Side-chain choices for a minibinder against octopus interleukin 17-like protein

The chemical problem at this site on the interleukin 17-like protein of Octopus bimaculoides is that its strands and loops mix hydrophobic side chains with exposed backbone and polar groups. A helical minibinder has to cover the former without leaving the latter short of hydrogen-bond partners. All structures and binding outcomes here are computed predictions, and none has been measured.

Target sequence: MSTAEIAPAGSDQQELTEGDKTCPTSSVSTDIIRERSTCPWYLKITHNSTYFPPSLTEVVCRCTDCLDSDSNHQCVMVYTAMTVLKRTATCVDGLYVYKPSVIHVATACVCARKIDVIPGGDDDEYES

Starting binder: QLSFADELIEILAEQAPRMRFAGMSADEVISIFRQWARNQMRLYRAQRGDDDDDDDDDDEARLEAAFEDFRRRYERALKRQ

In silico complex, binder last:
């Protein structure tokens, strides 16, 4: 069954999801890559009419822990800087002016080894 | 089944003409669109299985044609000013 659902009408900003959001108990053998990963993900699609492109797709990890892995590994989202055009308050000849803006987009969900917390490392007295 | 490229092409045709891109050349605007389209197509490919990637070249050709159509309209609008 196709599950492409549209958010309720009348919203200027909409969020849609594609794919199963729940964390499975183990990885699965499928030809769908985002489901076959040890850190499976779903897609979140947001629509914001002040941005161009107005639709933005991001990855969301389905799991906190990597499937089929030990407890020293976790699923983390990887962010990539992308340039979009953002609407300003300025109009010229009845058209809004757009300017470039950098946003950070979650483009991957990967299994990574957990990082030990380093207490006070960057606030320590080393800073002069 | 519609490719993800159909959505991007519709955005370029319907929304982009209603925008003004402050001081940017057509090449600069298209570069931003191309980066975005490539990211979206990679995410869309991950929804498909590895065996279903035959359509990617056709989608890229359709997108490039849409970028050239946008370029012509954008540059014509700039000359009108």
């Amino acid at each position: 069954m196709s599950t492409a659902e549209i958010a309720p009408a009348g919203s200027d900003q909409q969020e849609l999801t594609e794919g199963d959001k729940t964390c499975p108990t183990s990885s699965v053998s499928t030809d769908i890559i985002r489901e076959r990963s040890t850190c499976p993900w779903y897609l979140k699609i947001t629509h914001n009419s002040t941005y161009f492109p107005p639709s933005l797709t991001e990855v969301v990890c389905r799991c906190t822990d990597c499937l089929d892995s030990d407890s020293n590994h976790q699923c983390v989202m990887v962010y990539t800087a992308m340039t979009v055009l953002k609407r300003t308050a300025t109009c010229v000849d009845g058209l809004y002016v757009y300017k470039p803006s950098v946003i950070h987009v979650a483009t991957a969900c990967v299994c990574a080894r957990k990082i030990d917390v380093i207490p006070g490392g960057d606030d320590d007295e080393y800073e002069s | 089944q519609l490719s993800f490229a159909d959505e991007l092409i519709e955005i370029l045709a319907e929304q982009a003409p209603r925008m003004r891109f402050a001081g940017m050349s057509a090449d600069e605007v298209i570069s931003i669109f191309r980066q975005w389209a490539r990211n979206q197509m990679r995410l869309y490919r991950a929804q498909r299985g590895d065996d279903d990637d035959d359509d990617d070249d056709d989608d890229e050709a359709r997108l490039e044609a849409a970028f050239e159509d946008f370029r012509r309209r954008y540059e014509r609008a700039l000359k009108r000013q």

The binder meets the target with two helices and the loop between them. Each mutant is built on the baseline, meaning the best design so far, and compared with it. Swapped residues always belong to the binder, and the partners they touch belong to the target.

1. Gln15Ser shortens a first-helix residue that lies against the target's Phe52 and Pro54. Predicted affinity is essentially unchanged, so the baseline stays. Serine keeps only Phe52, while binder Arg20 gains a hydrogen bond to the Val92 backbone. Glutamine's reach to Pro54 appears dispensable.

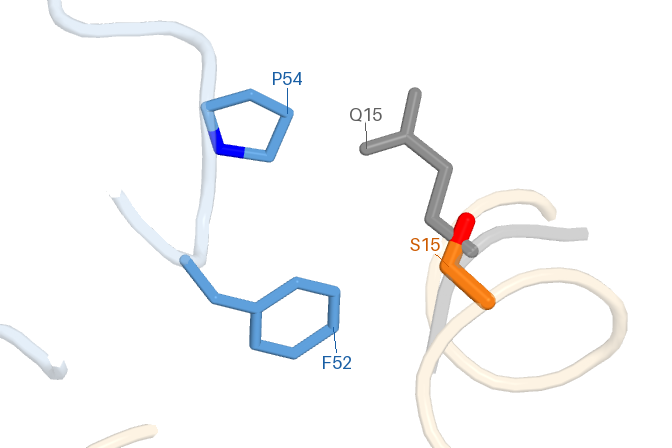
Gln15Ser beside target Phe52 and Pro54, with the old side chain in gray, the new one in orange and target residues in blue. Each close-up shows one of several predicted models, with close polar atoms joined by dashes; the text follows the consensus of the predictions, so the two can differ.

2. Phe33Ser removes a second-helix ring that contacts the target's Phe52 and Leu85. The mutant is predicted to bind better and becomes the baseline. Serine only grazes Phe52, but binder Glu7 gains a hydrogen bond to Ser55, Leu8 meets Pro53, and Phe21 meets Phe52. The bulky ring may have kept its neighbours from settling onto the target.

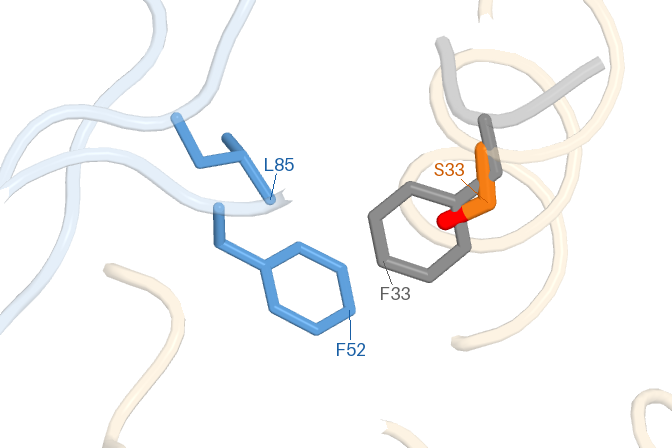
Phe33Ser with target Phe52 and Leu85.

3. Ala16Val enlarges a first-helix residue touching the target's Phe52, and Arg42Thr replaces a second-helix residue with no lasting target contact. Together they are expected to hurt, and neither is kept. Valine still touches Phe52 and threonine finds no partner, while binder Leu8 loses Pro53 and Val29 loses Leu85. Both new residues are beta-branched, which helices tend to dislike, but their effects cannot be separated.

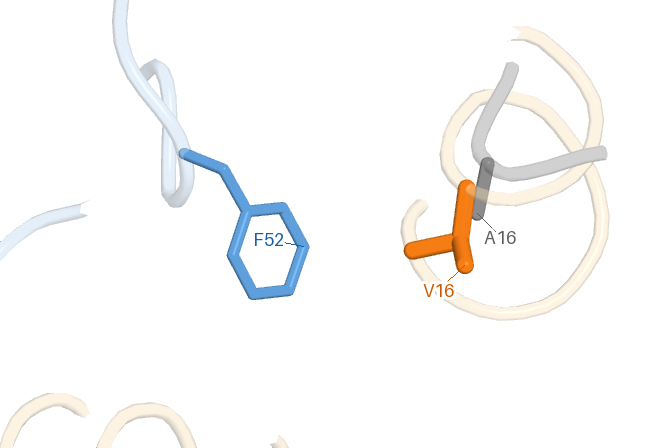
Ala16Val next to target Phe52.

4. Met24Phe puts a ring in the loop, where methionine rests on the target's Leu85 and Pro100. Predicted affinity decreases, so methionine stays. The ring keeps both partners, but contacts shift elsewhere: binder Val29 trades Leu85 for Phe52, Gln40 loses its bond to the Thr57 backbone, and binder Leu43 leaves Thr107. A rigid ring may displace the second helix, at a cost that a new backbone bond from binder Gly49 to Asp31 does not repay.

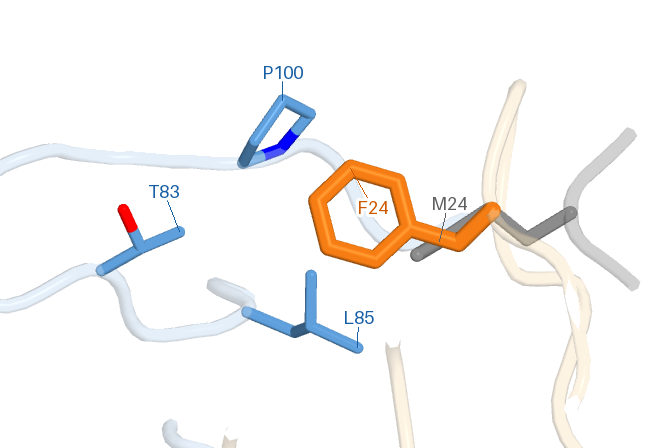
Met24Phe among target Thr83, Leu85 and Pro100.

5. Phe4Met and Phe21Ile replace two rings, one in the first helix that skims the target's Ser55 and Thr57, and one in the loop that sits against Phe52, Leu85 and Tyr98. This mutant is expected to be a much weaker binder and is dropped. Met4 has no stable partner, Ile21 retains only Leu85, and binder Glu7, Leu8 and Val29 lose contacts too. Losing the well-surrounded loop ring is the likelier cause, though this pair does not isolate it.

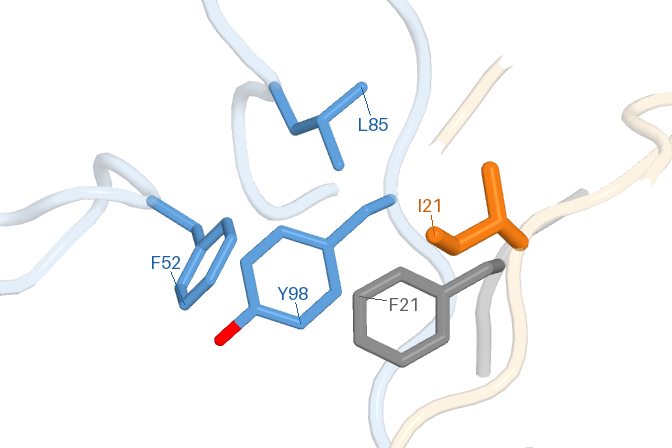
Phe21Ile with target Phe52, Leu85 and Tyr98.

6. Asn39Tyr enlarges a second-helix residue that touches the target's Met82. It is predicted to bind about as well as the baseline and is not adopted. Tyrosine keeps Met82, adds Thr57, Val105 and Thr107, and hydrogen-bonds to the Thr57 backbone. Binder Trp36 moves from Ser55 to Leu56, Thr83 and Val84, while Leu8 and Val29 lose contacts, so gains and losses may cancel.

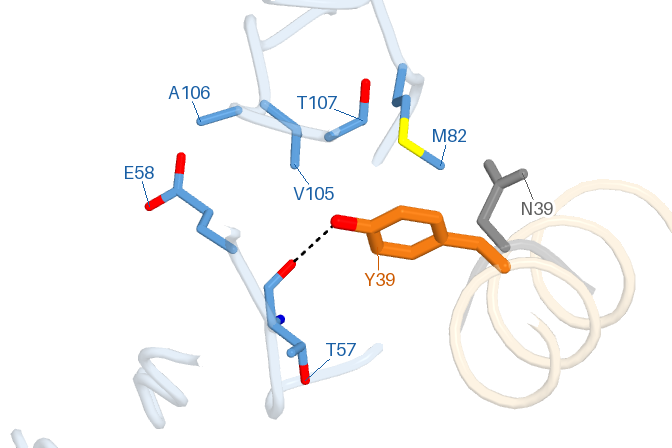
Asn39Tyr with target Thr57, Met82, Val105 and Thr107.

7. Gln47Met replaces a second-helix amide that hydrogen-bonds to the target's Arg34 and lies against both Arg34 and target Leu43. Predicted affinity decreases sharply, and the swap is discarded. Methionine keeps both neighbours, adds Glu18 and bonds to Arg34 through its backbone, while binder Trp36 gains Leu56 and Val84. Losing the amide might matter, but the contacts do not explain so large a drop.

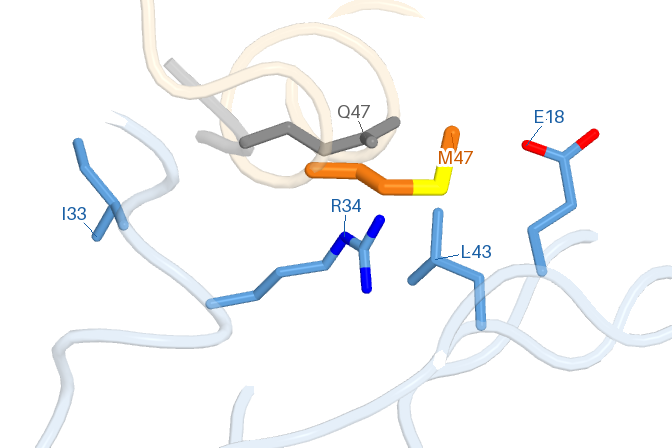
Gln47Met near target Glu18, Ile33, Arg34 and Leu43.

8. Ala22Arg comes with Val29Ala. In the loop, Ala22 forms a backbone-to-backbone hydrogen bond with the target's Tyr98 and touches Lys99, while Val29 in the second helix contacts Leu85. The pair is predicted to bind worse and is set aside. Arg22 leans on Val97 in place of both former partners, and Ala29 hardly reaches Leu85. Either the broken backbone pairing or the thinner hydrophobic cover could outweigh new contacts from binder Gln15 and Ile32.

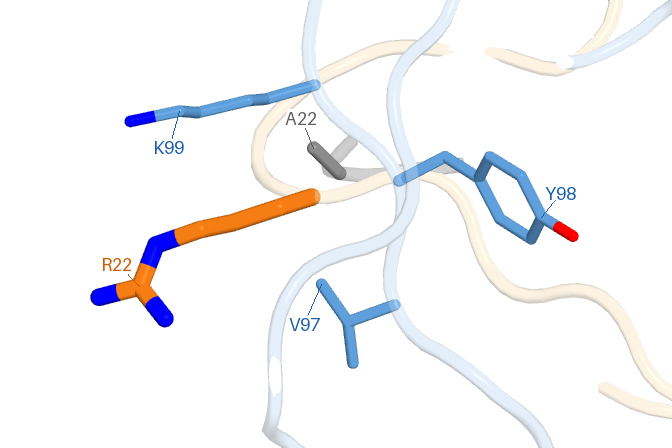
Ala22Arg alongside target Val97, Tyr98 and Lys99.

9. Arg18Tyr changes a loop residue that only brushes the target's Leu95 and Tyr96. The swap is expected to make little difference, and the baseline stands. Tyrosine just reaches Leu95, suggesting a peripheral position, although binder Phe21, Gln40 and Gln47 give up some contact elsewhere.

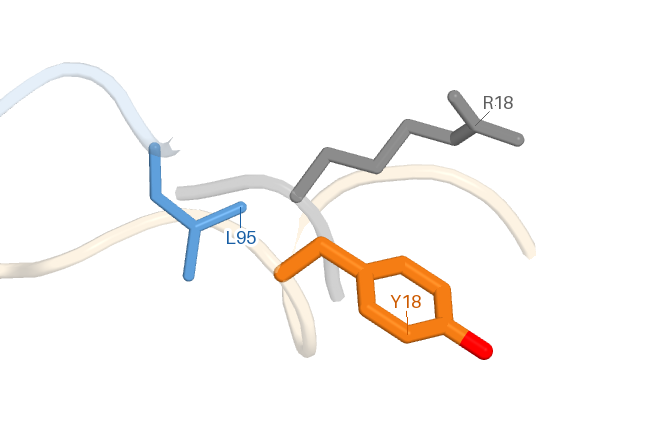
Arg18Tyr near target Leu95, with the old binder overlaid on the new pose.

10. Leu12Ile moves the branch point of a first-helix side chain that contacts the target's Phe52. This is expected to hurt, so leucine remains. Isoleucine has no consistent target contact, and binder Glu7 loses Ser55 while Val29 loses Leu85. Since the two side chains are isomers, shape is the probable issue.

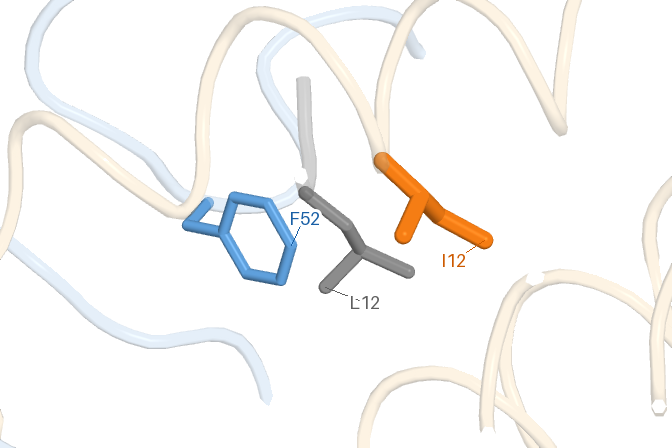
Leu12Ile beside target Phe52.

11. Glu7Met removes the first-helix carboxylate that hydrogen-bonds to the target's Ser55. Predicted affinity decreases, and Glu7 is retained. Methionine makes only glancing contact with Ser55, and binder Leu12 comes away from Phe52. A thioether is probably a poor substitute as partner to the serine.

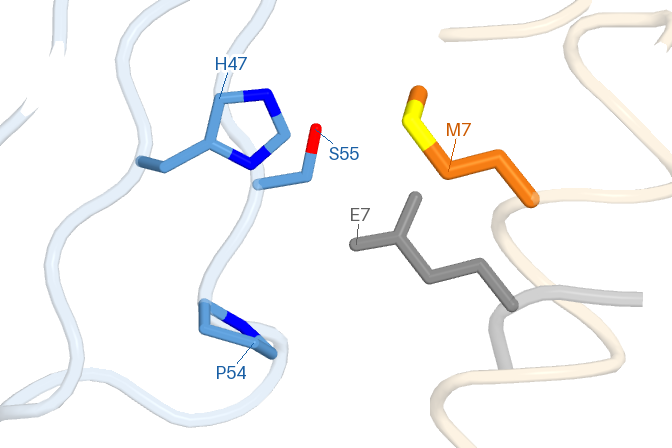
Glu7Met with target His47, Pro54 and Ser55.

12. Arg20Tyr alters a loop residue that forms a salt bridge with the target's Asp93, lies on Leu95 and Val97, and pairs its backbone with Tyr96 and Tyr98. The mutant is expected to be a weaker binder and is not kept. Tyrosine preserves the backbone bonds and packing and even adds Val92, which points to the missing salt bridge as the cost.

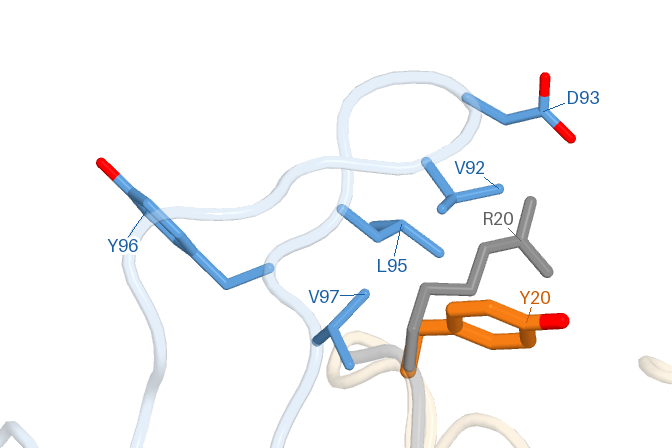
Arg20Tyr among target Val92, Asp93, Leu95, Tyr96 and Val97.

13. Glu7Tyr replaces the hydrogen-bond partner of the target's Ser55, while Ala46Glu adds charge in the second helix, where alanine lightly touches target Ile33, Arg34 and Trp41. The combination is predicted to bind worse, leaving the baseline as it is. Tyr7 rests on Ser55 without the bond, and Glu46 only skims Ile33. This fits the Glu7Met result, though Glu46 may contribute.

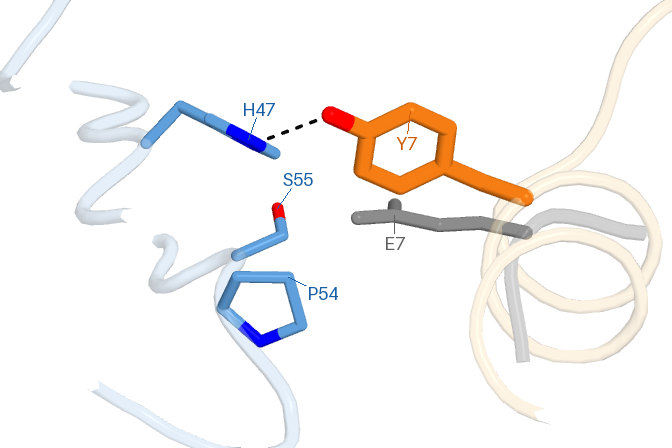
Glu7Tyr with target His47, Pro54 and Ser55.

14. Ser33Leu revisits the position where serine makes marginal contact with the target's Phe52. Predicted affinity increases, and this becomes the baseline. Leucine sits against Phe52 and Pro53, and binder Ile32 gains Val84 and Pro100, although Val29 loses Leu85. Leucine plausibly restores hydrophobic cover without the crowding of the original phenylalanine.

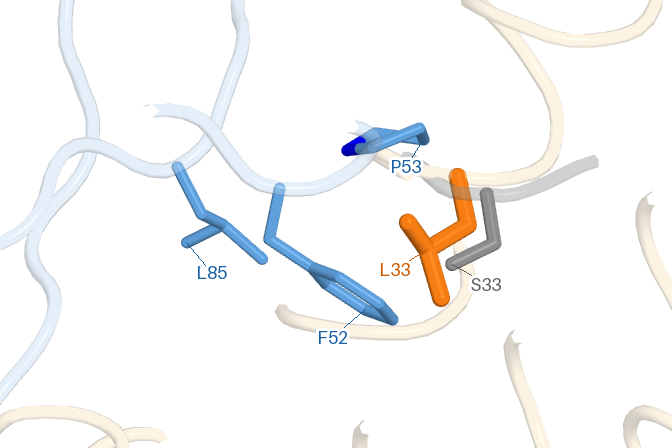
Ser33Leu with target Phe52, Pro53 and Leu85.

15. Phe21Tyr adds a hydroxyl to the loop ring lodged among the target's Phe52, Leu85 and Tyr98. The swap is expected to hurt and is rejected. Tyrosine holds only Leu85, and binder Ala22 loses Lys99. This hydrophobic niche seems to accommodate the hydroxyl poorly, and isoleucine loses the same partners here.

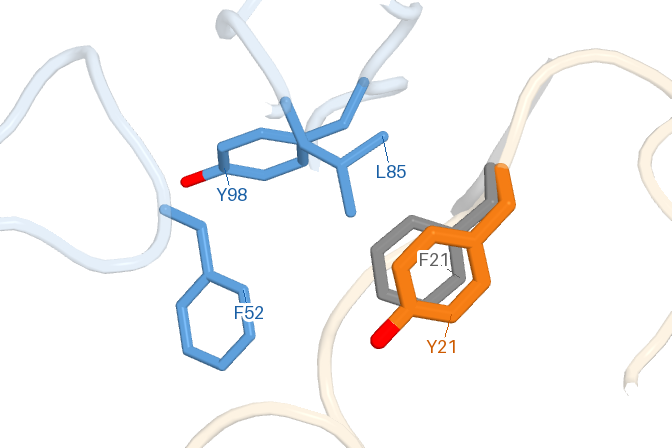
Phe21Tyr among target Phe52, Leu85 and Tyr98.

16. Gln47Gly deletes a side chain that bonds to the target's Arg34 and contacts Arg34 and Leu43, at a position whose backbone now pairs with target Ile33. Predicted affinity holds about level, and glutamine stays. Glycine makes backbone bonds with both Ile33 and Arg34, which may compensate. The amide is evidently not essential on this baseline, so its loss alone is a doubtful explanation for Gln47Met.

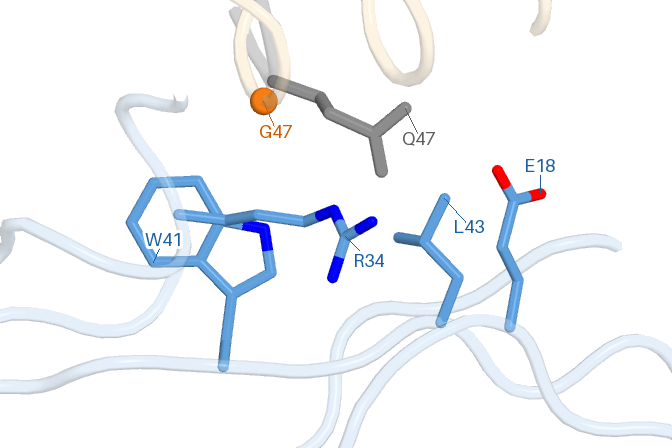
Gln47Gly near target Glu18, Arg34, Trp41 and Leu43.

17. Asn39His and Gln47Phe change the second helix where Asn39 touches the target's Met82 and Gln47 engages target Ile33, Arg34 and Leu43. The mutant is expected to be a stronger binder and becomes the baseline. His39 keeps Met82, adds Val105 and bonds to the Thr57 backbone. Phe47 spreads across Glu18, Gly19, Arg34, Trp41 and Leu43, with its backbone bonded to Arg34. Elsewhere, binder Gln35 replaces Trp36 on Met82, Arg20 gains Val92, and Ile32 loses Pro100. The new hydrogen bond and the broad ring contact could both help, but neither swap is tested alone.

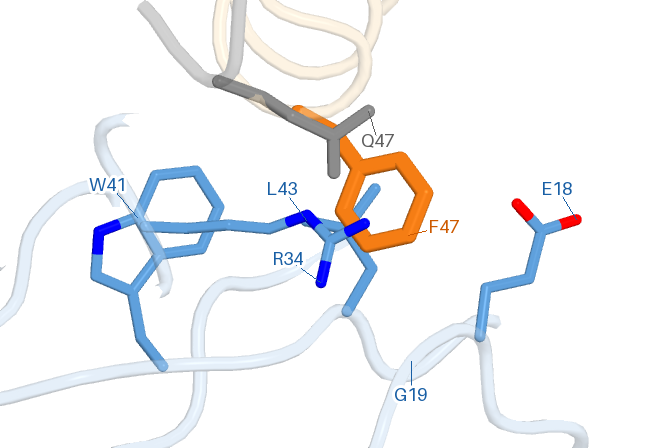
Gln47Phe with target Glu18, Gly19, Arg34, Trp41 and Leu43.

The best design overall is mutant 17, carrying Phe33Leu, Asn39His and Gln47Phe relative to the start. It is predicted to bind far better than the starting binder, and its interface is modelled with confidence.

Final binder: QLSFADELIEILAEQAPRMRFAGMSADEVISILRQWARHQMRLYRAFRGDDDDDDDDDDEARLEAAFEDFRRRYERALKRQ

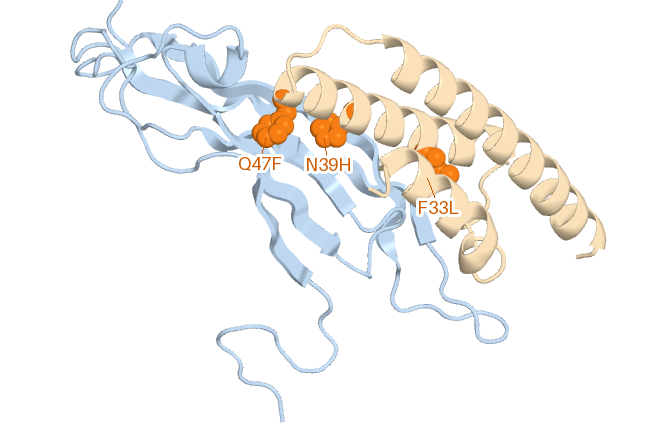
The final complex, with the target in pale blue, the binder in pale orange and side chains that differ from the start as orange spheres.

The predictions favor a closely fitted hydrophobic cover over the target's Phe52, Pro53, Leu85 and Tyr98. On the binder, that means phenylalanine at 21, leucine at 33 and flexible methionine at 24, supported by Ile11, Met19 and Ile32, with leucine preferred to isoleucine at 12. Around this patch they favor specific polar partners: binder Glu7 for Ser55, Arg20 for Asp93, and a loop backbone at 20 and 22 that pairs with Tyr96 and Tyr98.

Along the second helix, the favored combination is His39, which joins Gln40 in bonding to target Thr57, together with Phe47 against target Arg34, Trp41 and Leu43. Binder positions 15 and 18 tolerate the swaps tried. The models argue against methionine at 47, isoleucine or tyrosine at 21, a ring at 24, and giving up the charged residues at 7 and 20. Extra contact at one position is a poor guide by itself, because a side chain also has to let the rest of the interface stay seated.